# Side-chain swaps in a minibinder against a Cryobacterium oxidoreductase

The target is a nitroreductase family deazaflavin-dependent oxidoreductase from Cryobacterium.

Target sequence: MSTTHVRQGGYLPPSPFLQHVVNPVARTLGAPTLIVRGRTSGREIGTPVAPFDMEGDRYVIAGRGETQWVRNLRVAGRCELRIHWRRHPYRATELRGDEHARIAAAYLKRLGRRADAFLAELPDVADHPIFRLDPCALVFAPAEH

Starting binder sequence: QESLSDDEFSREEGRRLYLFYRFLYRLLSALLERAAGSDDGAFRASLERERRDMGMQAAAMYIYMRDR

Predicted structure:
């Protein structure tokens, strides 16, 4: 047990139905999943996070702010995106300052009216961490285990 | 062999996921209407958070499916 959710503003009692029914269905439908190694547990943790592409670069943005996956990604500096049941490795760089503001504004513009839902809990876009994902040029290793 | 391209997460795949998350958003909205008279504020807050999460996922799929 241990520390629970004291550090995250978005931690509410989980909905087992949505987590145990929704996530498996979304995964079967091919929903993008961000996989990050837990900073304390060392285990891989998957979170449904849709990337967005802009000007040839790929990004992920945290709708719920500084969540566990954000903190894990800051420590790991690396992640994978599972798309079509394949894992694509990335190096993650957190955006700061004017670069963060520019990418966030572009994201909100693409959301249009749907930006209201994105910002509902955290209206300040500066509270939404953004990472640029750069593909890792790894030598193919047939065994990942 | 082209199955490895990220462009294979196509407009069609984004549409299916968008509709799935949008359906869940609407389902949670209906549950919230039925829970409007409930005294269980924690339950209602949980439903609202999950509805918001489904809305965010739907919005993300909409962007991803747009002209691709």

All structures and binding changes here come from a model's predictions for each variant, and none is measured.

## E8W, F20D, D53L and A59R

Is predicted binding up, down or flat after E8W, F20D, D53L and A59R? Down. In the starting binder, F20 on helix 1 rests against the target's V22, V25 and L29, while D53 on helix 2 forms a salt bridge with target R64. Charging a hydrophobic contact and removing an ion pair could both hurt, but the variant cannot be placed reliably, so the cause is uncertain. The starting design remains the incumbent, the best so far.

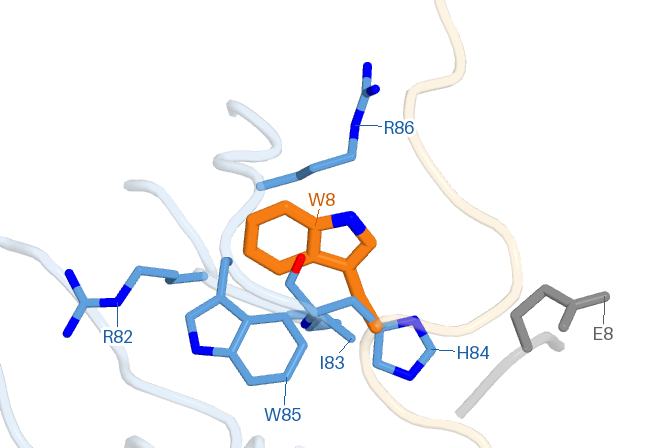
E8W near target H84 and W85, overlaid on the earlier pose, with the old side chain gray, the new one orange and target residues blue. In every panel, a dashed line is a polar contact in that particular model; the text follows the consensus of the predictions, so the two can differ.

## F20M and I63R

What do F20M and I63R do to binding? They erode it, by prediction. Binder I63, on helix 2, nestles against the target's Y107, R110 and L111. Arginine would put a positive charge beside R110, while methionine at 20 gives up an aromatic contact. Either may matter, and no dependable pose emerges to explain the loss.

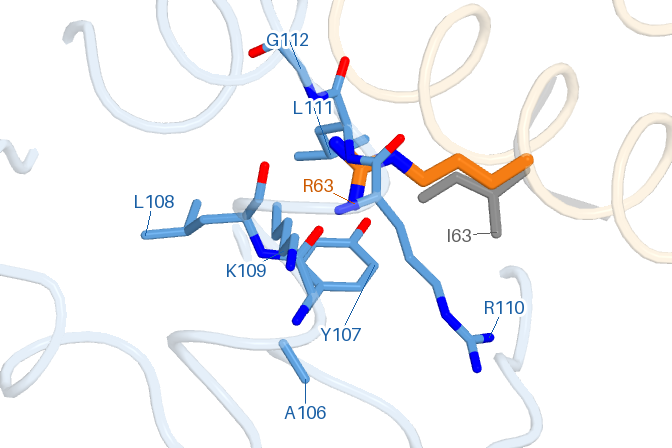
I63R, overlaid on the earlier pose, near target Y107, R110 and L111.

## E13I and M56F

Does the variant with E13I and M56F lose affinity? No, it gains predicted affinity and becomes the incumbent. On helix 1, position 13 trades a hydrogen bond to target H84 for contact with target G30, whose lack of a side chain may leave room for isoleucine. On helix 2, F56 meets target F118, as methionine did. Neither swap can be credited alone.

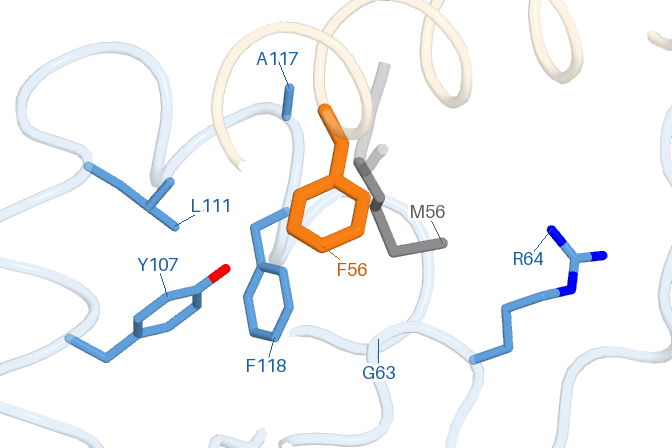
M56F with target G63, R64 and F118.

## L17K, R52I, M61L and I63L

Do L17K, R52I, M61L and I63L strengthen the binder's hold? No, modelled binding gets far weaker. Binder L17, on helix 1, sits among the target's A26, L29 and A31, a nonpolar patch that probably suits lysine poorly. R52I also removes the partner in a salt bridge to target E121. The leucine swaps look milder, but with no trustworthy pose and everything changed together, none is cleared.

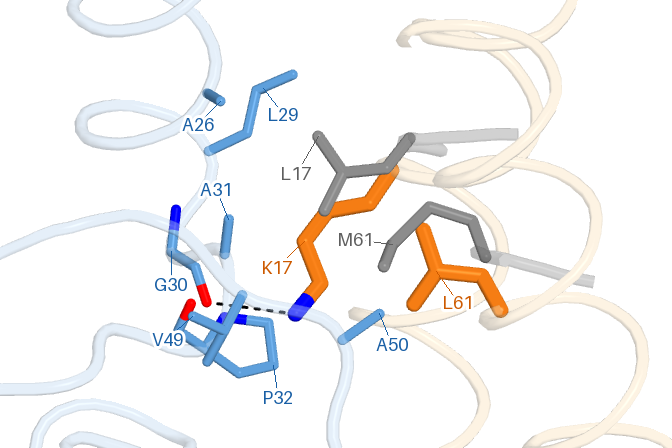
L17K and M61L with target A26, L29, A31 and A50.

## F9W and R52Q

Are F9W and R52Q an upgrade? No, more of a predicted sidegrade, so the incumbent stays. Tryptophan at 9 leans on target H84 just as phenylalanine does. Glutamine at 52 still touches target A120 but gives up A117 and the salt bridge to E121, which suggests that this ion pair is dispensable.

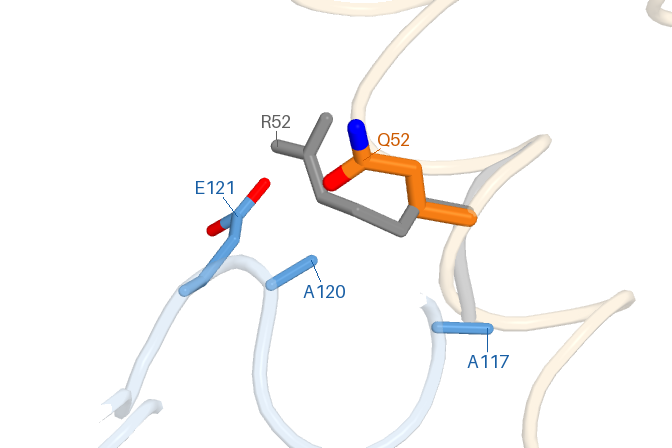
R52Q with target A117, A120 and E121.

## E50M

How does E50M change affinity? It probably raises it, according to the model, and the swap is kept. On helix 2, E50 hydrogen-bonds to target S15 and lies against target F17. Methionine loses the bond but keeps the F17 contact, and an uncharged side chain plausibly makes a better neighbor for that ring. Elsewhere, binder Y18 gains a hydrogen bond to target R114.

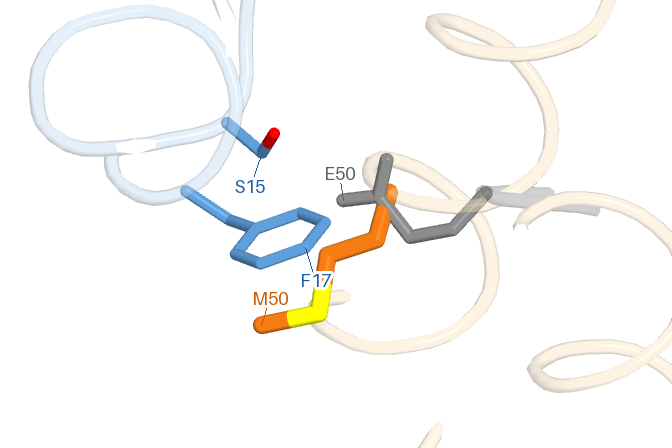
E50M with target S15 and F17.

## F9Q and D67N

Up, down or flat: where does computed binding go after F9Q and D67N? Flat, and neither is kept. Binder Q9 holds on to target H84 but lets go of W85. Late in helix 2, N67 loses a salt bridge to target R110, but it also escapes the like charge of target D53 and hydrogen-bonds to that side chain. These effects may cancel.

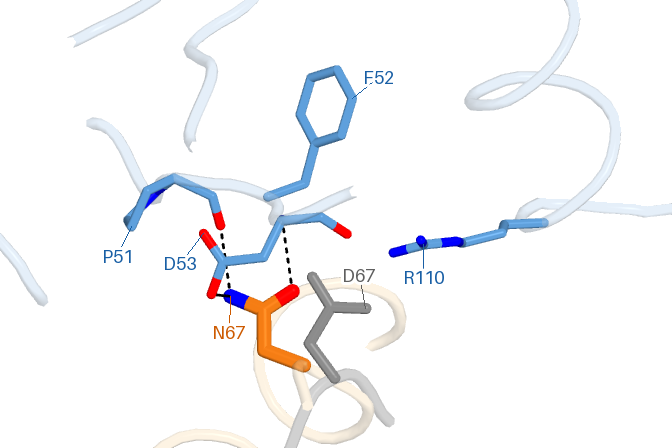
D67N with target P51, D53 and R110.

## I13Q and M50L

Briefly, how do I13Q and M50L affect binding? They are predicted to erode it. Binder Q13 still meets target G30, and L50 still meets target F17, so the direct contacts do not explain the drop. Binder R52 does lose touch with target L12 and P13, but the cost cannot be assigned to either swap.

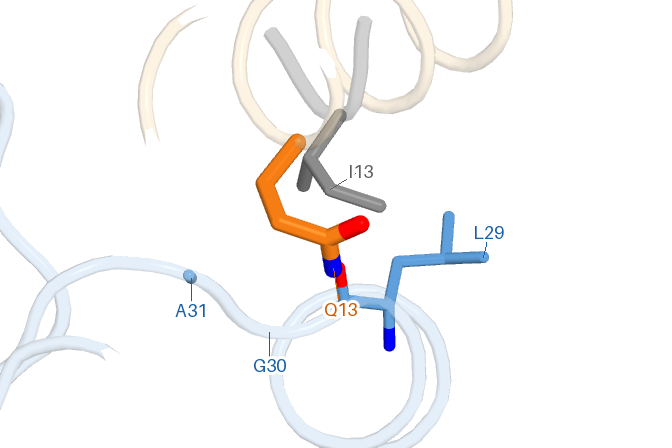
I13Q with target L29, G30 and A31.

## Y64V and R68D

Does the variant with Y64V and R68D lose affinity? Yes, and the predicted loss is large. The ring of Y64, on helix 2, spans the target's P32, A50 and P51, whereas valine reaches only A50. At the binder's tail, R68D exchanges a salt bridge to target D53 for one to target R110. Lost aromatic packing against the prolines is a likely cause, though the charge reversal may contribute.

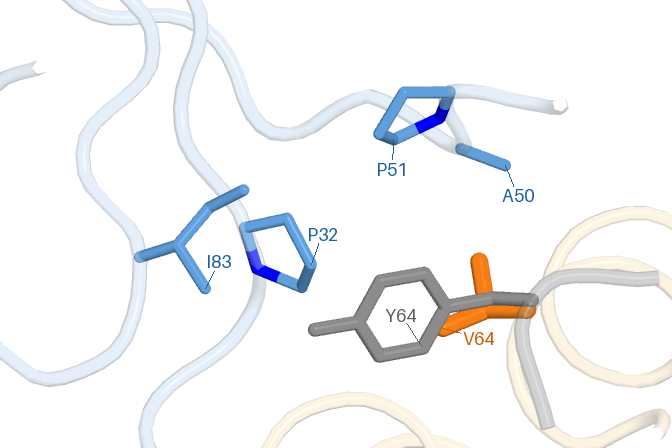
Y64V with target P32, A50 and P51.

## E2R, R49A, M50Q and M61F

Do E2R, R49A, M50Q and M61F tighten the binder's grip? No, binding is expected to weaken. Binder position 2 makes no lasting contact either way, and alanine at 49 no longer reaches target S15. Binder Q50 touches target S15 and F17, and the bulkier F61 adds target A50 to its contact with P32. The whole pose shifts, which obscures the effect of any single swap.

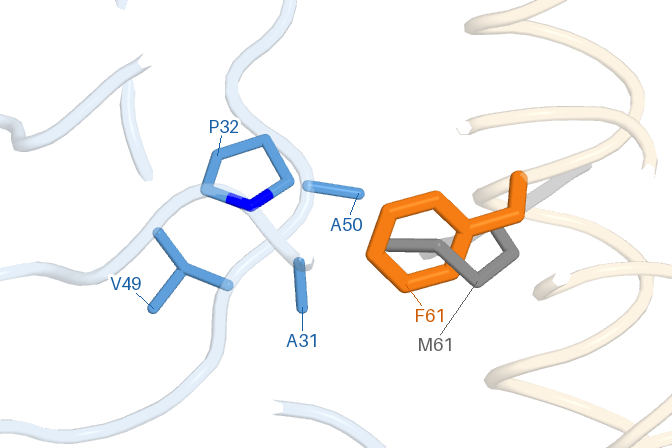
M61F with target P32 and A50.

## L17Y and D53E

Is the pairing of L17Y and D53E an upgrade? No, it is a steep predicted downgrade. Binder D53 hydrogen-bonds to target S15, touches L18 and pairs with R64, an arrangement that a longer side chain might spoil. Tyrosine may likewise be too big for the patch that holds binder L17. Both ideas are inferences, since the model finds no convincing placement for this variant.

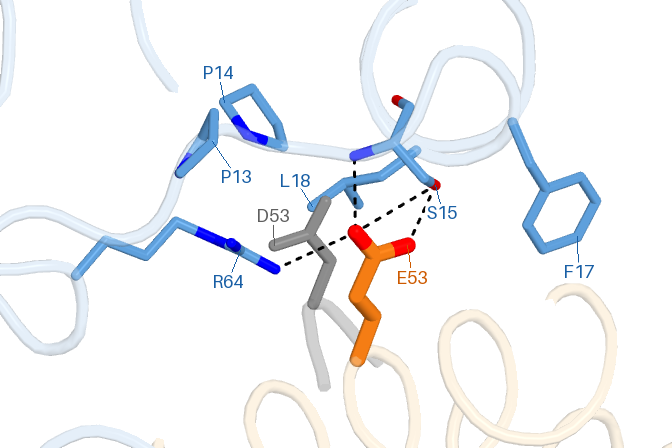
D53E with target S15, L18 and R64.

## Q1M and F56L

What do Q1M and F56L do to affinity? They probably raise it, by prediction, and both carry forward. Binder L56 keeps the target's G63, R64 and F118 as neighbors while dropping L12. Position 1 has no stable contact, so a better fit of the smaller leucine is the likelier reason, although the swap is not isolated and no new contact accounts for the gain.

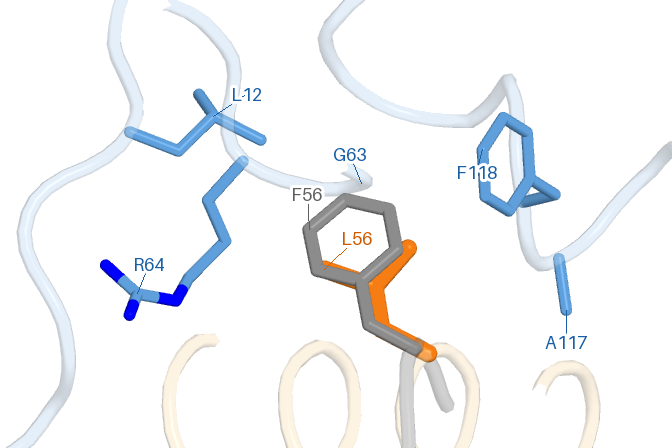
F56L with target L12, G63, R64 and F118.

## S5T and I63V

Is modelled binding up, down or flat with S5T and I63V? Flat, so the incumbent stands. Position 5, in the binder's opening loop, only grazes target H84 with either residue. Valine at 63 reaches the same target residues as isoleucine, Y107, R110 and L111, so a smaller branched side chain seems sufficient.

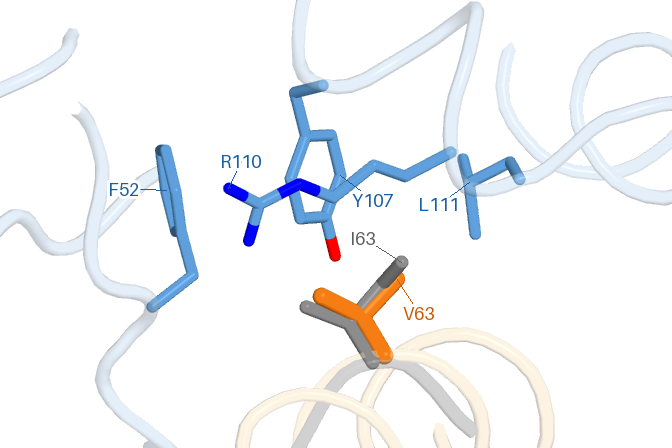
I63V with target Y107, R110 and L111.

## M50E

In short, how does M50E change binding? It erodes predicted binding. Glutamate returns to lie against target S15 and F17, while binder M54 slips off F17. This reversal agrees with the earlier gain from E50M and suggests that a negative charge is costly beside that ring.

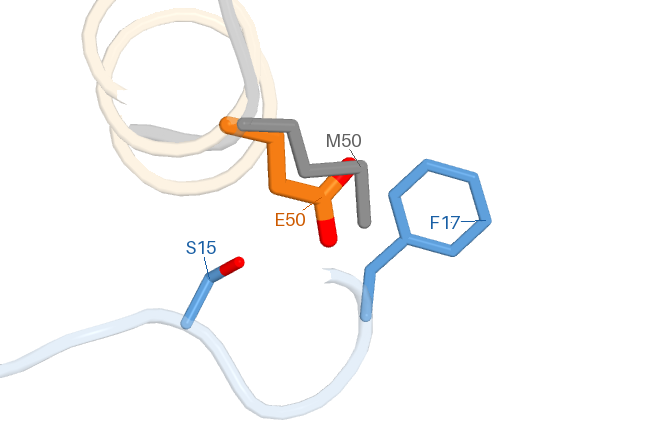
M50E with target S15 and F17.

## D67Q

Does the D67Q variant lose affinity? No, computed affinity is preserved, though the swap is not adopted. Glutamine gives up both the attraction to target R110 and the repulsion from target D53, and instead touches target F52 and hydrogen-bonds to the backbone of P51. Position 67 apparently accepts several polar residues.

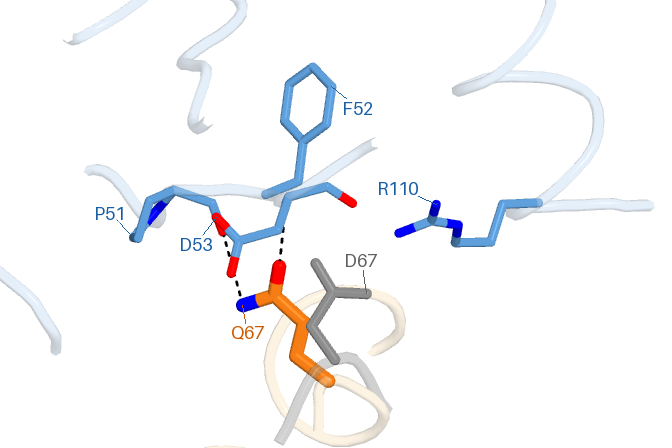
D67Q with target P51, F52, D53 and R110.

## E2R and M50E

Do E2R and M50E strengthen the hold on the target? No, predicted binding gets weaker. Binder R2 finds no steady partner, and E50 regains its hydrogen bond to target S15 without rescuing the variant. Since M50E also loses on its own, glutamate is the probable cause.

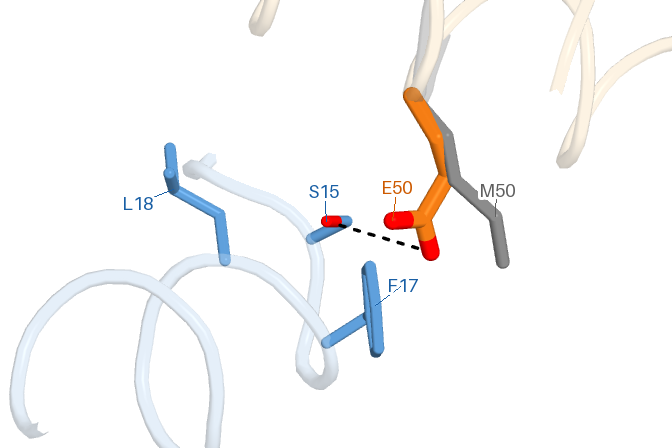
M50E with target S15, F17 and L18.

## A59D

Is A59D an upgrade? No, the prediction is a sidegrade, and alanine stays. On helix 2, A59 touches target L111, whereas aspartate forms a salt bridge with target R114. Meanwhile binder Y18 loses its hydrogen bond to that same arginine, so the new pairing may merely replace older interactions.

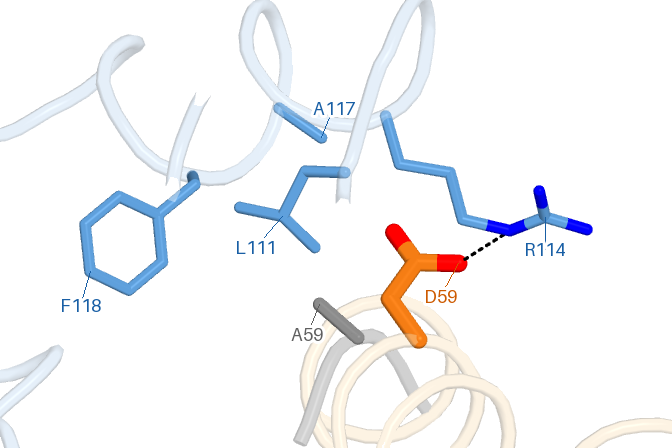
A59D with target L111 and R114.

## M50Q, Q57E, A59D and I63V

How do M50Q, Q57E, A59D and I63V change affinity? They probably raise it, in the model, and this variant becomes the incumbent. Binder Q50 stays on target F17 without bringing a charge, E57 stays on target L18, D59 pairs with target R114, and V63 keeps isoleucine's neighbors. On helix 1, F20 and L24 gain contact with target V22. A59D and I63V brought no gain in earlier variants and the other swaps are never tried alone, so the credit belongs to the combination.

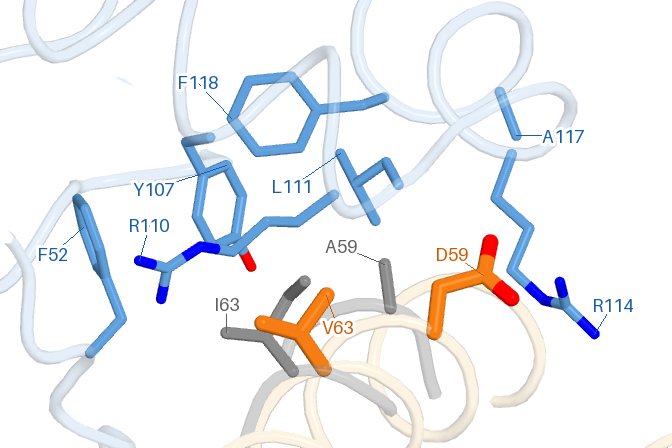
I63V and A59D with target Y107, R110, L111 and R114.

## The final design and what the target wants

The best design overall carries Q1M, E13I, E50Q, M56L, Q57E, A59D and I63V relative to the start. It is predicted to bind far better, and its interface is modelled with confidence.

Final sequence: MESLSDDEFSREIGRRLYLFYRFLYRLLSALLERAAGSDDGAFRASLERQRRDMGLEADAMYVYMRDR

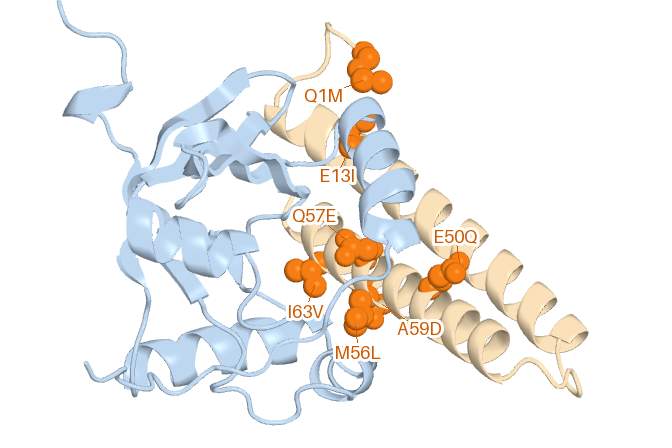
The whole final complex, with the target pale blue, the binder pale orange and side chains that differ from the start as orange spheres.

On helix 1, the predictions favor a nonpolar face: I13 against target G30, L17 among target A26, L29 and A31, and F20 and L24 on target V22. On helix 2, they favor methionine or, in the final combination, glutamine at 50 beside target F17, a short acid at 53 for target S15 and R64, and leucine at 56. Binder M54 covers target F17, L18 and V22. Farther along, they favor isoleucine or valine at 63 against target Y107, R110 and L111, and tyrosine at 64 across target P32 and P51, with R68 pairing with target D53. Binder positions 9 and 67 look tolerant, and 59 accepts alanine or aspartate.

The clearest thing to avoid is glutamate at 50. With less certainty, because the swaps come in groups, the predictions also disfavor charge at 17, 20 or 63, extra bulk at 17, replacing the binder's D53, and shrinking Y64.